How do you grip a protein surface made mostly of loops? This site, on a plastocyanin-like domain-containing protein from Burkholderiales, mixes flexible methionines and rigid prolines with exposed backbone and a few charges. A binder has to cover the greasy parts without stranding the polar ones.

The target sequence: MPAMASKPQGQTMPTPADPGNPASVGGPGAASAVSQTIRILADDKMRFSPDVVHVKPGETVRIVVVNQGQMRHELTIGVQSELVEHAKMMAAMPDMPNGEEPNMVAVAPQGRGELIWRFGQPGTVPFACTMPGHMQAGMIGRFIVD

The starting design, a 63-residue minibinder: QRYFRSEGEFRRFIRALRRFLRRNFGDPFEGMSDELLFDLFRYSVNYDRKFREFKEDYFRRNQ

Modelled complex:
Amino acid sequence: MPAMASKPQGQTMPTPADPGNPASVGGPGAASAVSQTIRILADDKMRFSPDVVHVKPGETVRIVVVNQGQMRHELTIGVQSELVEHAKMMAAMPDMPNGEEPNMVAVAPQGRGELIWRFGQPGTVPFACTMPGHMQAGMIGRFIVD
Amino acid sequence: QRYFRSEGEFRRFIRALRRFLRRNFGDPFEGMSDELLFDLFRYSVNYDRKFREFKEDYFRRNQ
Repeated sequence: MPAMASKPQGQTMPTPADPGNPASVGGPGAASAVSQTIRILADDKMRFSPDVVHVKPGETVRIVVVNQGQMRHELTIGVQSELVEHAKMMAAMPDMPNGEEPNMVAVAPQGRGELIWRFGQPGTVPFACTMPGHMQAGMIGRFIVD
Repeated sequence: QRYFRSEGEFRRFIRALRRFLRRNFGDPFEGMSDELLFDLFRYSVNYDRKFREFKEDYFRRNQ
């Protein structure tokens, strides 16, 4: 049963994975290896729906992000410290991200985009909107790899 | 050097920005610091029409 917690800012601790190691959060996946497609809605109330998604170890997932709002949003996957750093870099760059961020998808108002991701070992993989301020307003989520 | 000439100018702008955000998007940003909210504004202006229009209107009215 999905838990529909609003404004989750608490991070989970029970994972044995190394949260500072990019391999522990997975990496870009091949489209030919996709085993499931999921949809995550983003909105201007600073929420992802769902904000908790279960996936299997080693699974490659097509993540379709649908922006229902009037603000540009992003879904960026990574360890918490990298997500914070990404948002700071976005504030310093007036244009779109470099466009070569394999762990991020940017979604225009009322638009959609996708990210293909291969998950690794069991644990928790954070994601967030890295537009400046959106994480702090609660626009976060996580994948549970189990 | 600074985007505003004084602390007062900055805080006045932020109050206007908060009203704009509340009116257009609700209040998910209420607990945010003024400085972080300004970062949000600076970035959003480059991508969001409503933010650009707000910026243009504000600075036209406050010249």

The binder presents three helices and their connecting loops. Each candidate mutates the running best, initially this starting design. Every structure and outcome here is a prediction, with no experimental affinity data behind it.

The first candidate makes L40→Q and N46→D in the binder's second helix, where L40 rests on target P132 and N46 hydrogen-bonds to the backbone of target P94. Does it gain or lose predicted affinity? It loses a great deal, and no convincing complex emerges. Glutamine may be too polar for the proline, and aspartate cannot donate a hydrogen bond as asparagine does.

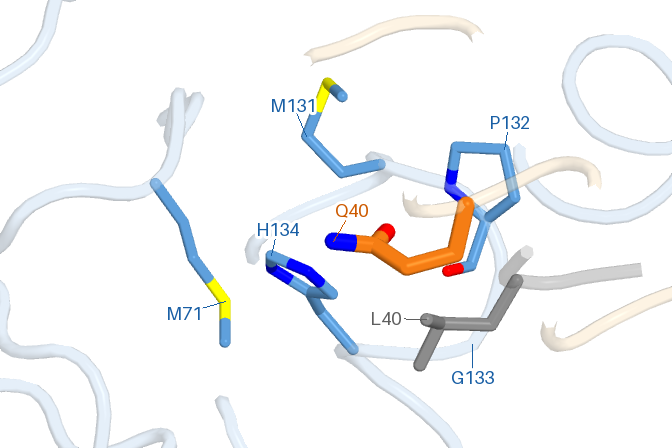
L40→Q near target M71, P132 and H134, with the old side chain gray, the new one orange and target residues blue. The close-ups each come from a single predicted structure, whose polar contacts are dashed; the description keeps to bonds found in a majority of the models.

P28→V and M32→F alter the binder's first loop, where P28 touches target K45 and M46, and M32 touches target G133. Is the result predicted to bind worse than the running best? No, it binds far better, and both mutations carry forward. V28 keeps proline's partners, while F32 spreads across target G133, Q136 and A137. A flat ring plausibly covers this patch well, though valine may contribute too.

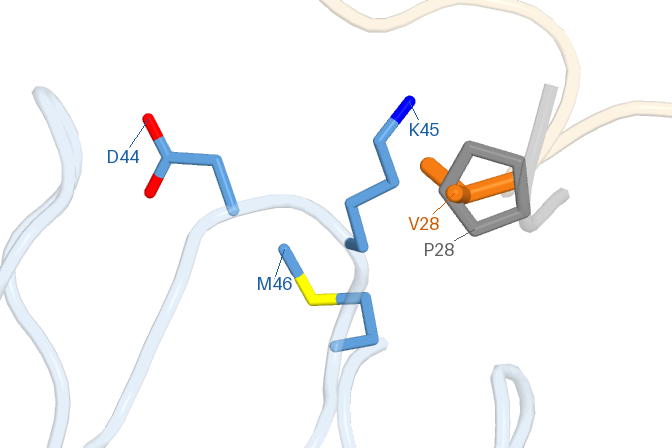
P28→V beside target D44, K45 and M46.

Binder L40 now only grazes target P132, G133 and H134, while Y43 lies against target M90, P94, M131 and P132. Do L40→F and Y43→L improve predicted binding? No, they make it much worse. F40 meets G133 and H134, but L43 reaches only P132 and G133, and the binder shifts, giving up some loop contacts. Moving the bulk along the helix apparently spoils the fit.

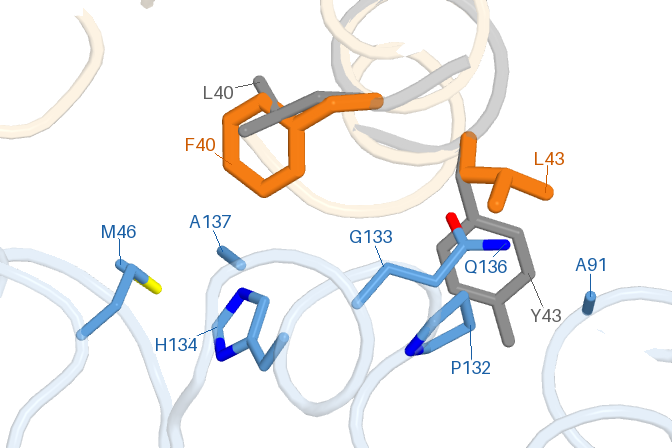
Y43→L and L40→F near target P132, G133 and H134, with the old binder overlaid on the new pose.

Binder F32 covers target G133, Q136 and A137, and L36 also leans on Q136. Which way, if any, do F32→Y and L36→F move predicted binding? Sharply downward, with no reliable placement of the binder. Enlarging both neighbors may crowd this patch.

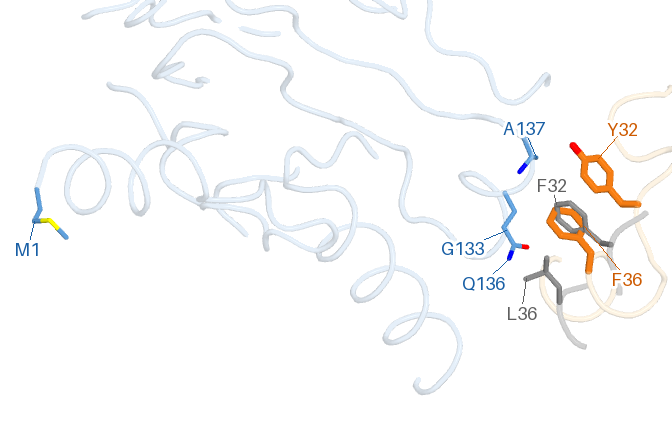
F32→Y and L36→F near target G133, Q136 and A137.

Next come F29→V and D39→I. The binder's loop residue F29 touches target M46, M71 and A137, and its helical D39 sits against target A91. Is affinity expected to rise or fall? It falls steeply, leaving the binding mode uncertain. Valine is probably too short to bridge phenylalanine's partners, and isoleucine may fit poorly too.

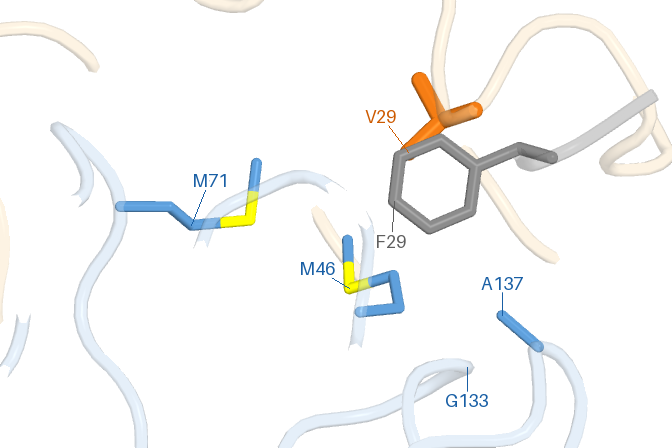
F29→V among target M46, M71, G133 and A137.

D39→A revisits the binder residue beside target A91, together with K50→V, where the third helix brushes target Q70. Does this candidate bind worse in the prediction? No, it binds better and becomes the running best. Both new side chains keep the old partners. Elsewhere, binder R42 forms a salt bridge with target D95 and F29 reaches target H134, though N46 loses its hydrogen bonds. Removing a charge from beside nonpolar A91 may help, but the two mutations aren't separated.

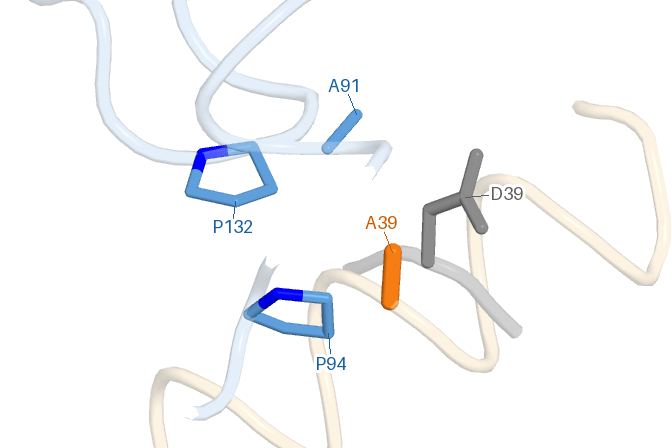
D39→A near target A91, P94 and P132.

In the binder's first helix, F25 rests on target D44 and M71, while Y43 in the second still covers target M90, P94, M131 and P132. Do F25→Y and Y43→V strengthen modelled binding? No, they weaken it greatly, and no trustworthy pose remains. Valine probably leaves much of that broad surface bare, and the cost of the added hydroxyl is unclear.

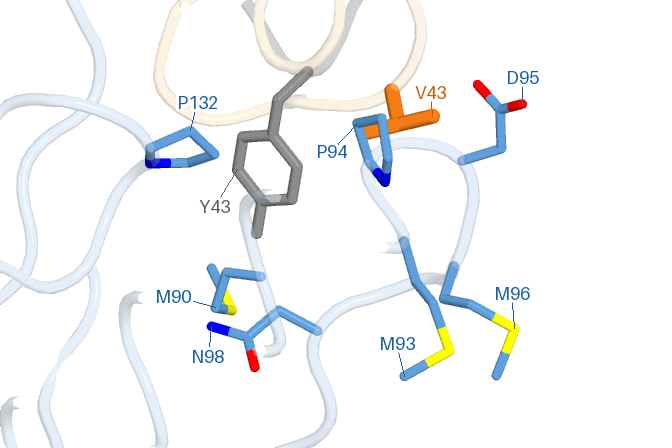
Y43→V near target M90, P94 and P132, overlaid on the earlier pose.

Y43→W changes that same binder tyrosine, and N46→R replaces a residue now in only glancing contact with target P94. In what direction does predicted binding move? Upward, and both mutations are kept. W43 lies on target M90, P94, M96 and P132 and hydrogen-bonds to the M90 backbone, while R46 bonds to the backbone of P94 and M96. Both side chains can donate hydrogen bonds, which likely suits the exposed carbonyls here.

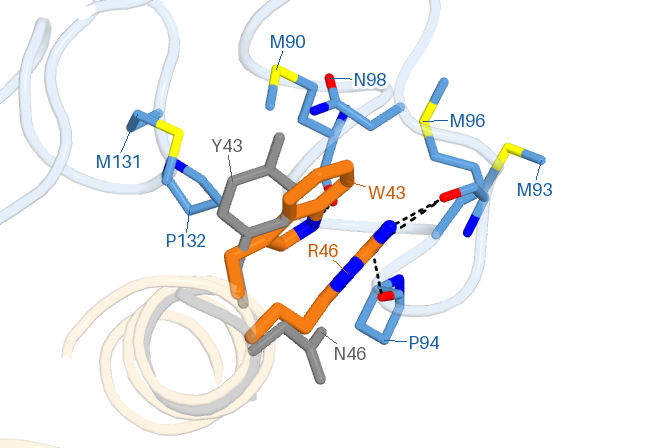
Y43→W and N46→R beside target M90, P94, M96 and P132.

Binder F29 now spans target M46, M71, H134 and A137, and R46 holds the backbone of target P94 and M96. Do F29→M and R46→Y gain or lose computed affinity? They lose heavily. M29 retains only target M46, and Y46 rests on M96 without arginine's hydrogen bonds. Binder R42 trades its salt bridge for backbone bonds, but these apparently cannot make up the losses.

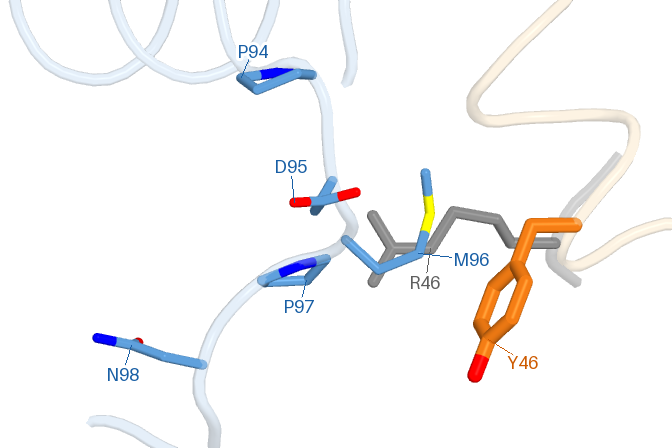
R46→Y near target P94, M96 and P97.

F32→L shrinks the binder residue over target G133, Q136 and A137, and W43→Y replaces the ring that bonds to target M90. Is this a worse binder in the model? No, it binds about the same, so the running best stands. L32 lets go of A137, and Y43 loses the hydrogen bond and M96 but keeps M90, P94 and P132. Tryptophan's extra contacts seem dispensable, hinting that R46 mattered in the earlier gain.

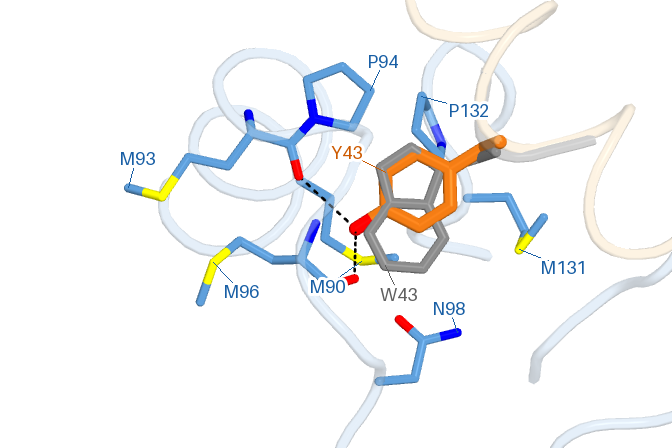
W43→Y near target M90, P94, M96 and P132.

Binder L40 currently touches target M71 and P132, with R46 still on the backbone of target P94 and M96. Do L40→Y and R46→Y improve predicted binding? No, it gets far worse, with no dependable docking. A tyrosine at 40 may not fit, although Y46 has already appeared in one poor candidate and could be responsible.

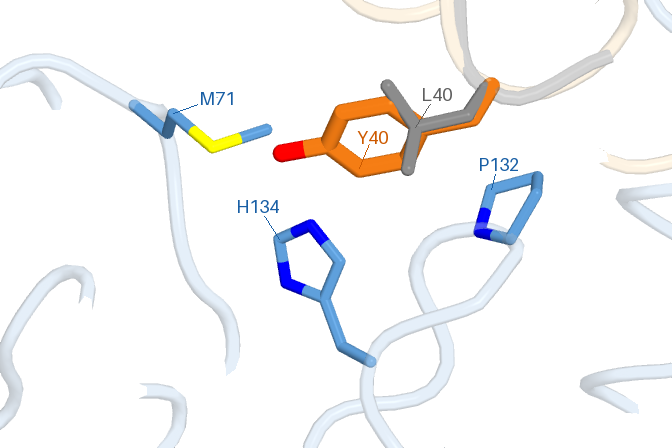
L40→Y near target M71, P132 and H134, overlaid on the earlier pose.

F32→H puts a polar ring over target G133, Q136 and A137, while R42→V replaces the binder arginine that touches target P94 and pairs with D95. Where does predicted binding go? It stays roughly put, and neither mutation is adopted. H32 keeps phenylalanine's partners and hydrogen-bonds to the G133 backbone, while V42 still touches P94. The salt bridge appears optional, unless histidine's new bond offsets its loss.

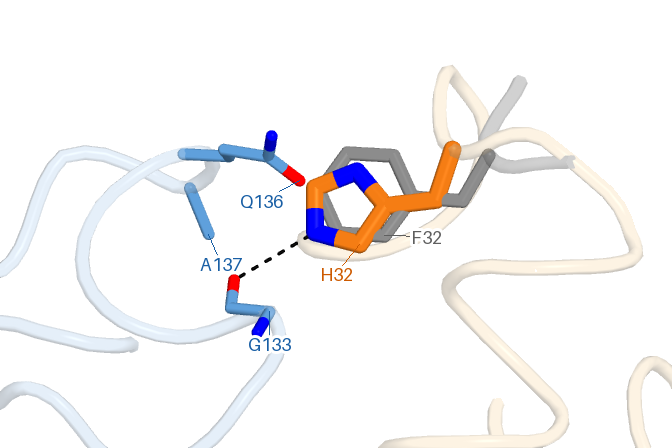
F32→H beside target G133, Q136 and A137.

Binder V28 sits against target K45 and M46, and L40 against target M71 and P132. With V28→W and L40→Q, is affinity predicted to climb or drop? It drops a long way, and the binder finds no credible position. Tryptophan may be oversized, but Q40 also appeared in the first candidate, making it a repeat suspect.

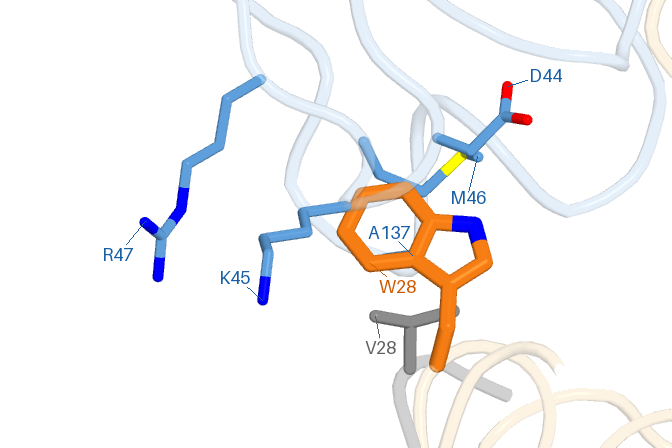
V28→W near target D44, K45 and M46, overlaid on the earlier pose.

F25→L and L40→K change two binder residues that share target M71, with F25 also touching D44 and L40 touching P132. Is the variant expected to bind worse than the running best? Yes, far worse, without a well-defined complex. Lysine would bring a charge into a greasy spot, and leucine offers less surface than phenylalanine.

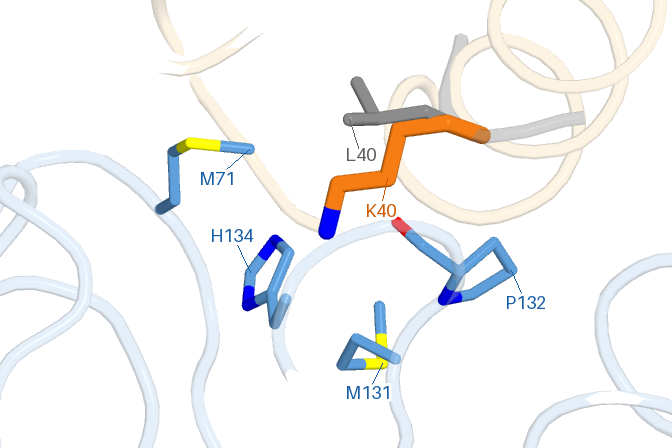
L40→K near target M71, M131 and P132, overlaid on the earlier pose.

Target M71 also meets binder F51, in the third helix, and F29, which extends to target M46, H134 and A137. Do F29→L and F51→A help predicted binding? No, they hurt it badly, and the pose becomes unreliable. Removing both rings probably leaves M71 poorly covered.

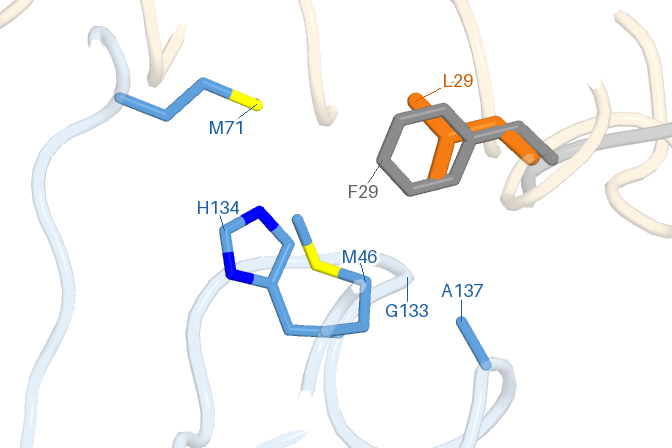
F29→L among target M46, M71, H134 and A137, overlaid on the earlier pose.

R12→A and E56→R fall in the binder's first and third helices, at positions with no consistent contact with the target. Which way, if any, does computed binding move? Far downward, with no convincing pose. Interface contacts don't explain this, though the mutations might disturb the binder's own fold.

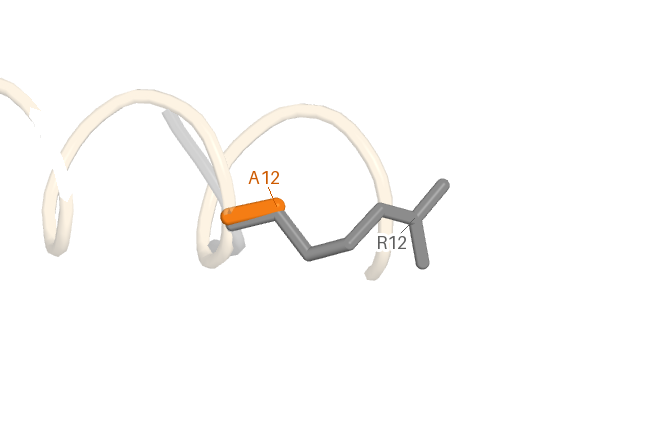
R12→A overlaid on the earlier pose, with no target residue close enough to draw.

F25→T alters the binder's contact with target D44 and M71, and W43→V its contact with target M90, P94, M96 and P132. Does predicted affinity grow or shrink? It shrinks drastically, and the binder cannot be placed with confidence. Short, branched side chains likely cannot reach the surfaces those rings cover.

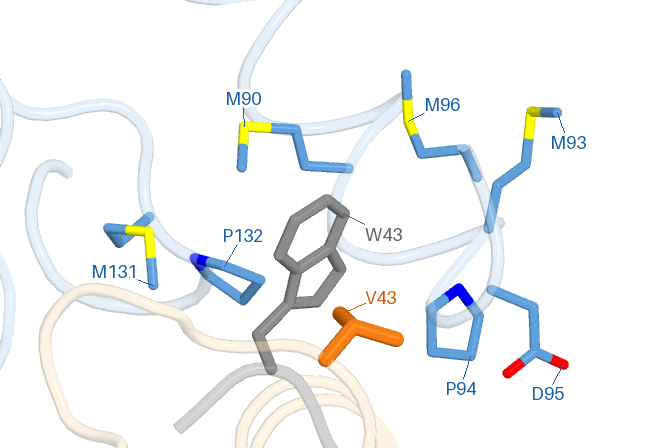
W43→V near target M90, P94, M96 and P132, overlaid on the earlier pose.

Back in the binder's first loop, F29→R replaces the ring on target M46, M71, H134 and A137, and F32→L the ring on target G133, Q136 and A137. Is modelled binding worse? Yes, much worse, with no settled arrangement. Since L32 was tolerated earlier, the likelier cause is arginine's charge among the methionines.

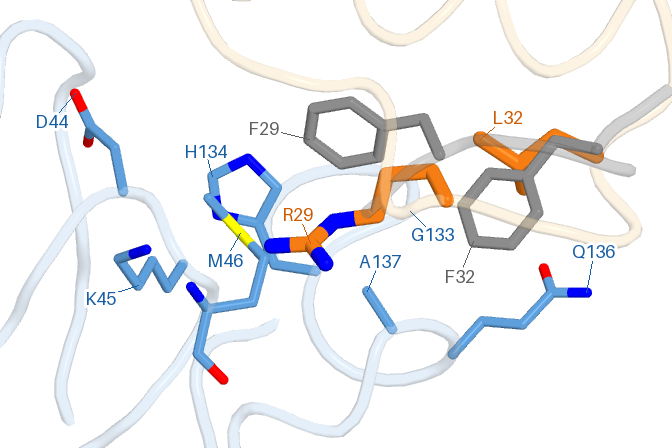
F29→R and F32→L near target M46, G133, Q136 and A137, overlaid on the earlier pose.

F29→L changes that same methionine-facing ring, now alongside A39→T, where the binder touches target A91 and P132. Does this improve predicted binding? No, it makes binding worse. T39 keeps alanine's partners, but L29 holds only target M46, and binder L40 slips off P132. As with methionine at 29, the lost reach is a plausible cause.

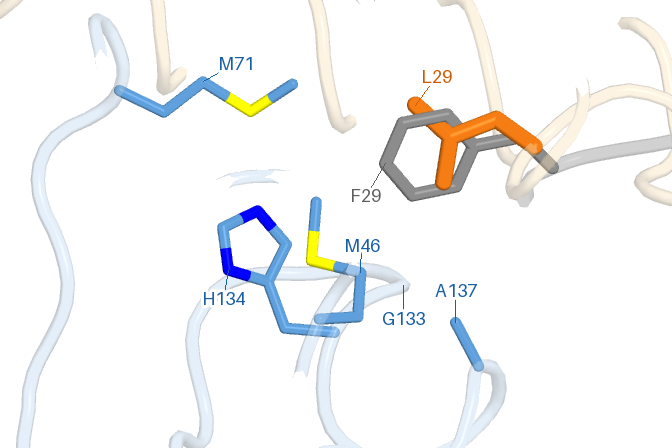
F29→L near target M46, M71, H134 and A137.

The best design overall carries P28→V, M32→F, D39→A, Y43→W, N46→R and K50→V. It is predicted to bind far better than the start, with a confidently modelled interface.

Its sequence: QRYFRSEGEFRRFIRALRRFLRRNFGDVFEGFSDELLFALFRWSVRYDRVFREFKEDYFRRNQ

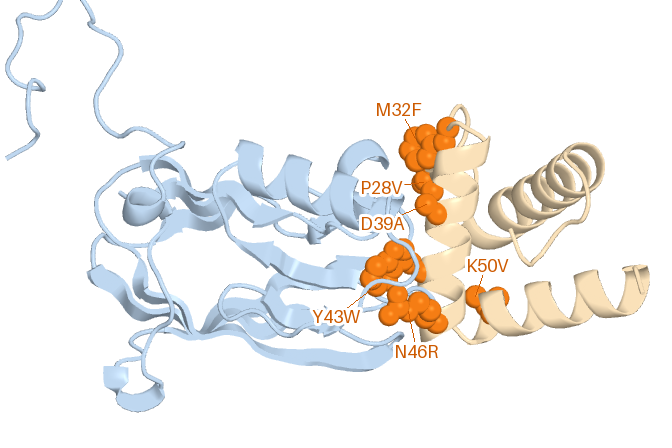
The final complex, with the target pale blue, the binder pale orange and side chains that differ from the start as orange spheres.

So what does this target want? The predictions favor a nonpolar cluster around target M71, built from binder F25, F29, L40 and F51. Every candidate that replaces one of these fares worse, with the most evidence for phenylalanine at 29 and leucine at 40. Mutations always come in pairs, however, so individual roles remain inferences.

Against target M90, P94 and P132, the predictions favor tryptophan or tyrosine at binder position 43, with arginine at 46 donating hydrogen bonds to the loop backbone. They lean toward alanine at 39 and a compact valine at 28. Position 32 is more forgiving, with phenylalanine, leucine and histidine all workable, and the salt bridge from 42 looks optional. The final model also retains binder L36 near target G133, and Y47 and D48 against target R72.

The predictions argue against polar or bulky replacements at 40, smaller aliphatic side chains at 29 or 43, a charge at 29, and aspartate or tyrosine at 46. They also counsel care away from the interface, where mutations can be costly without touching the target.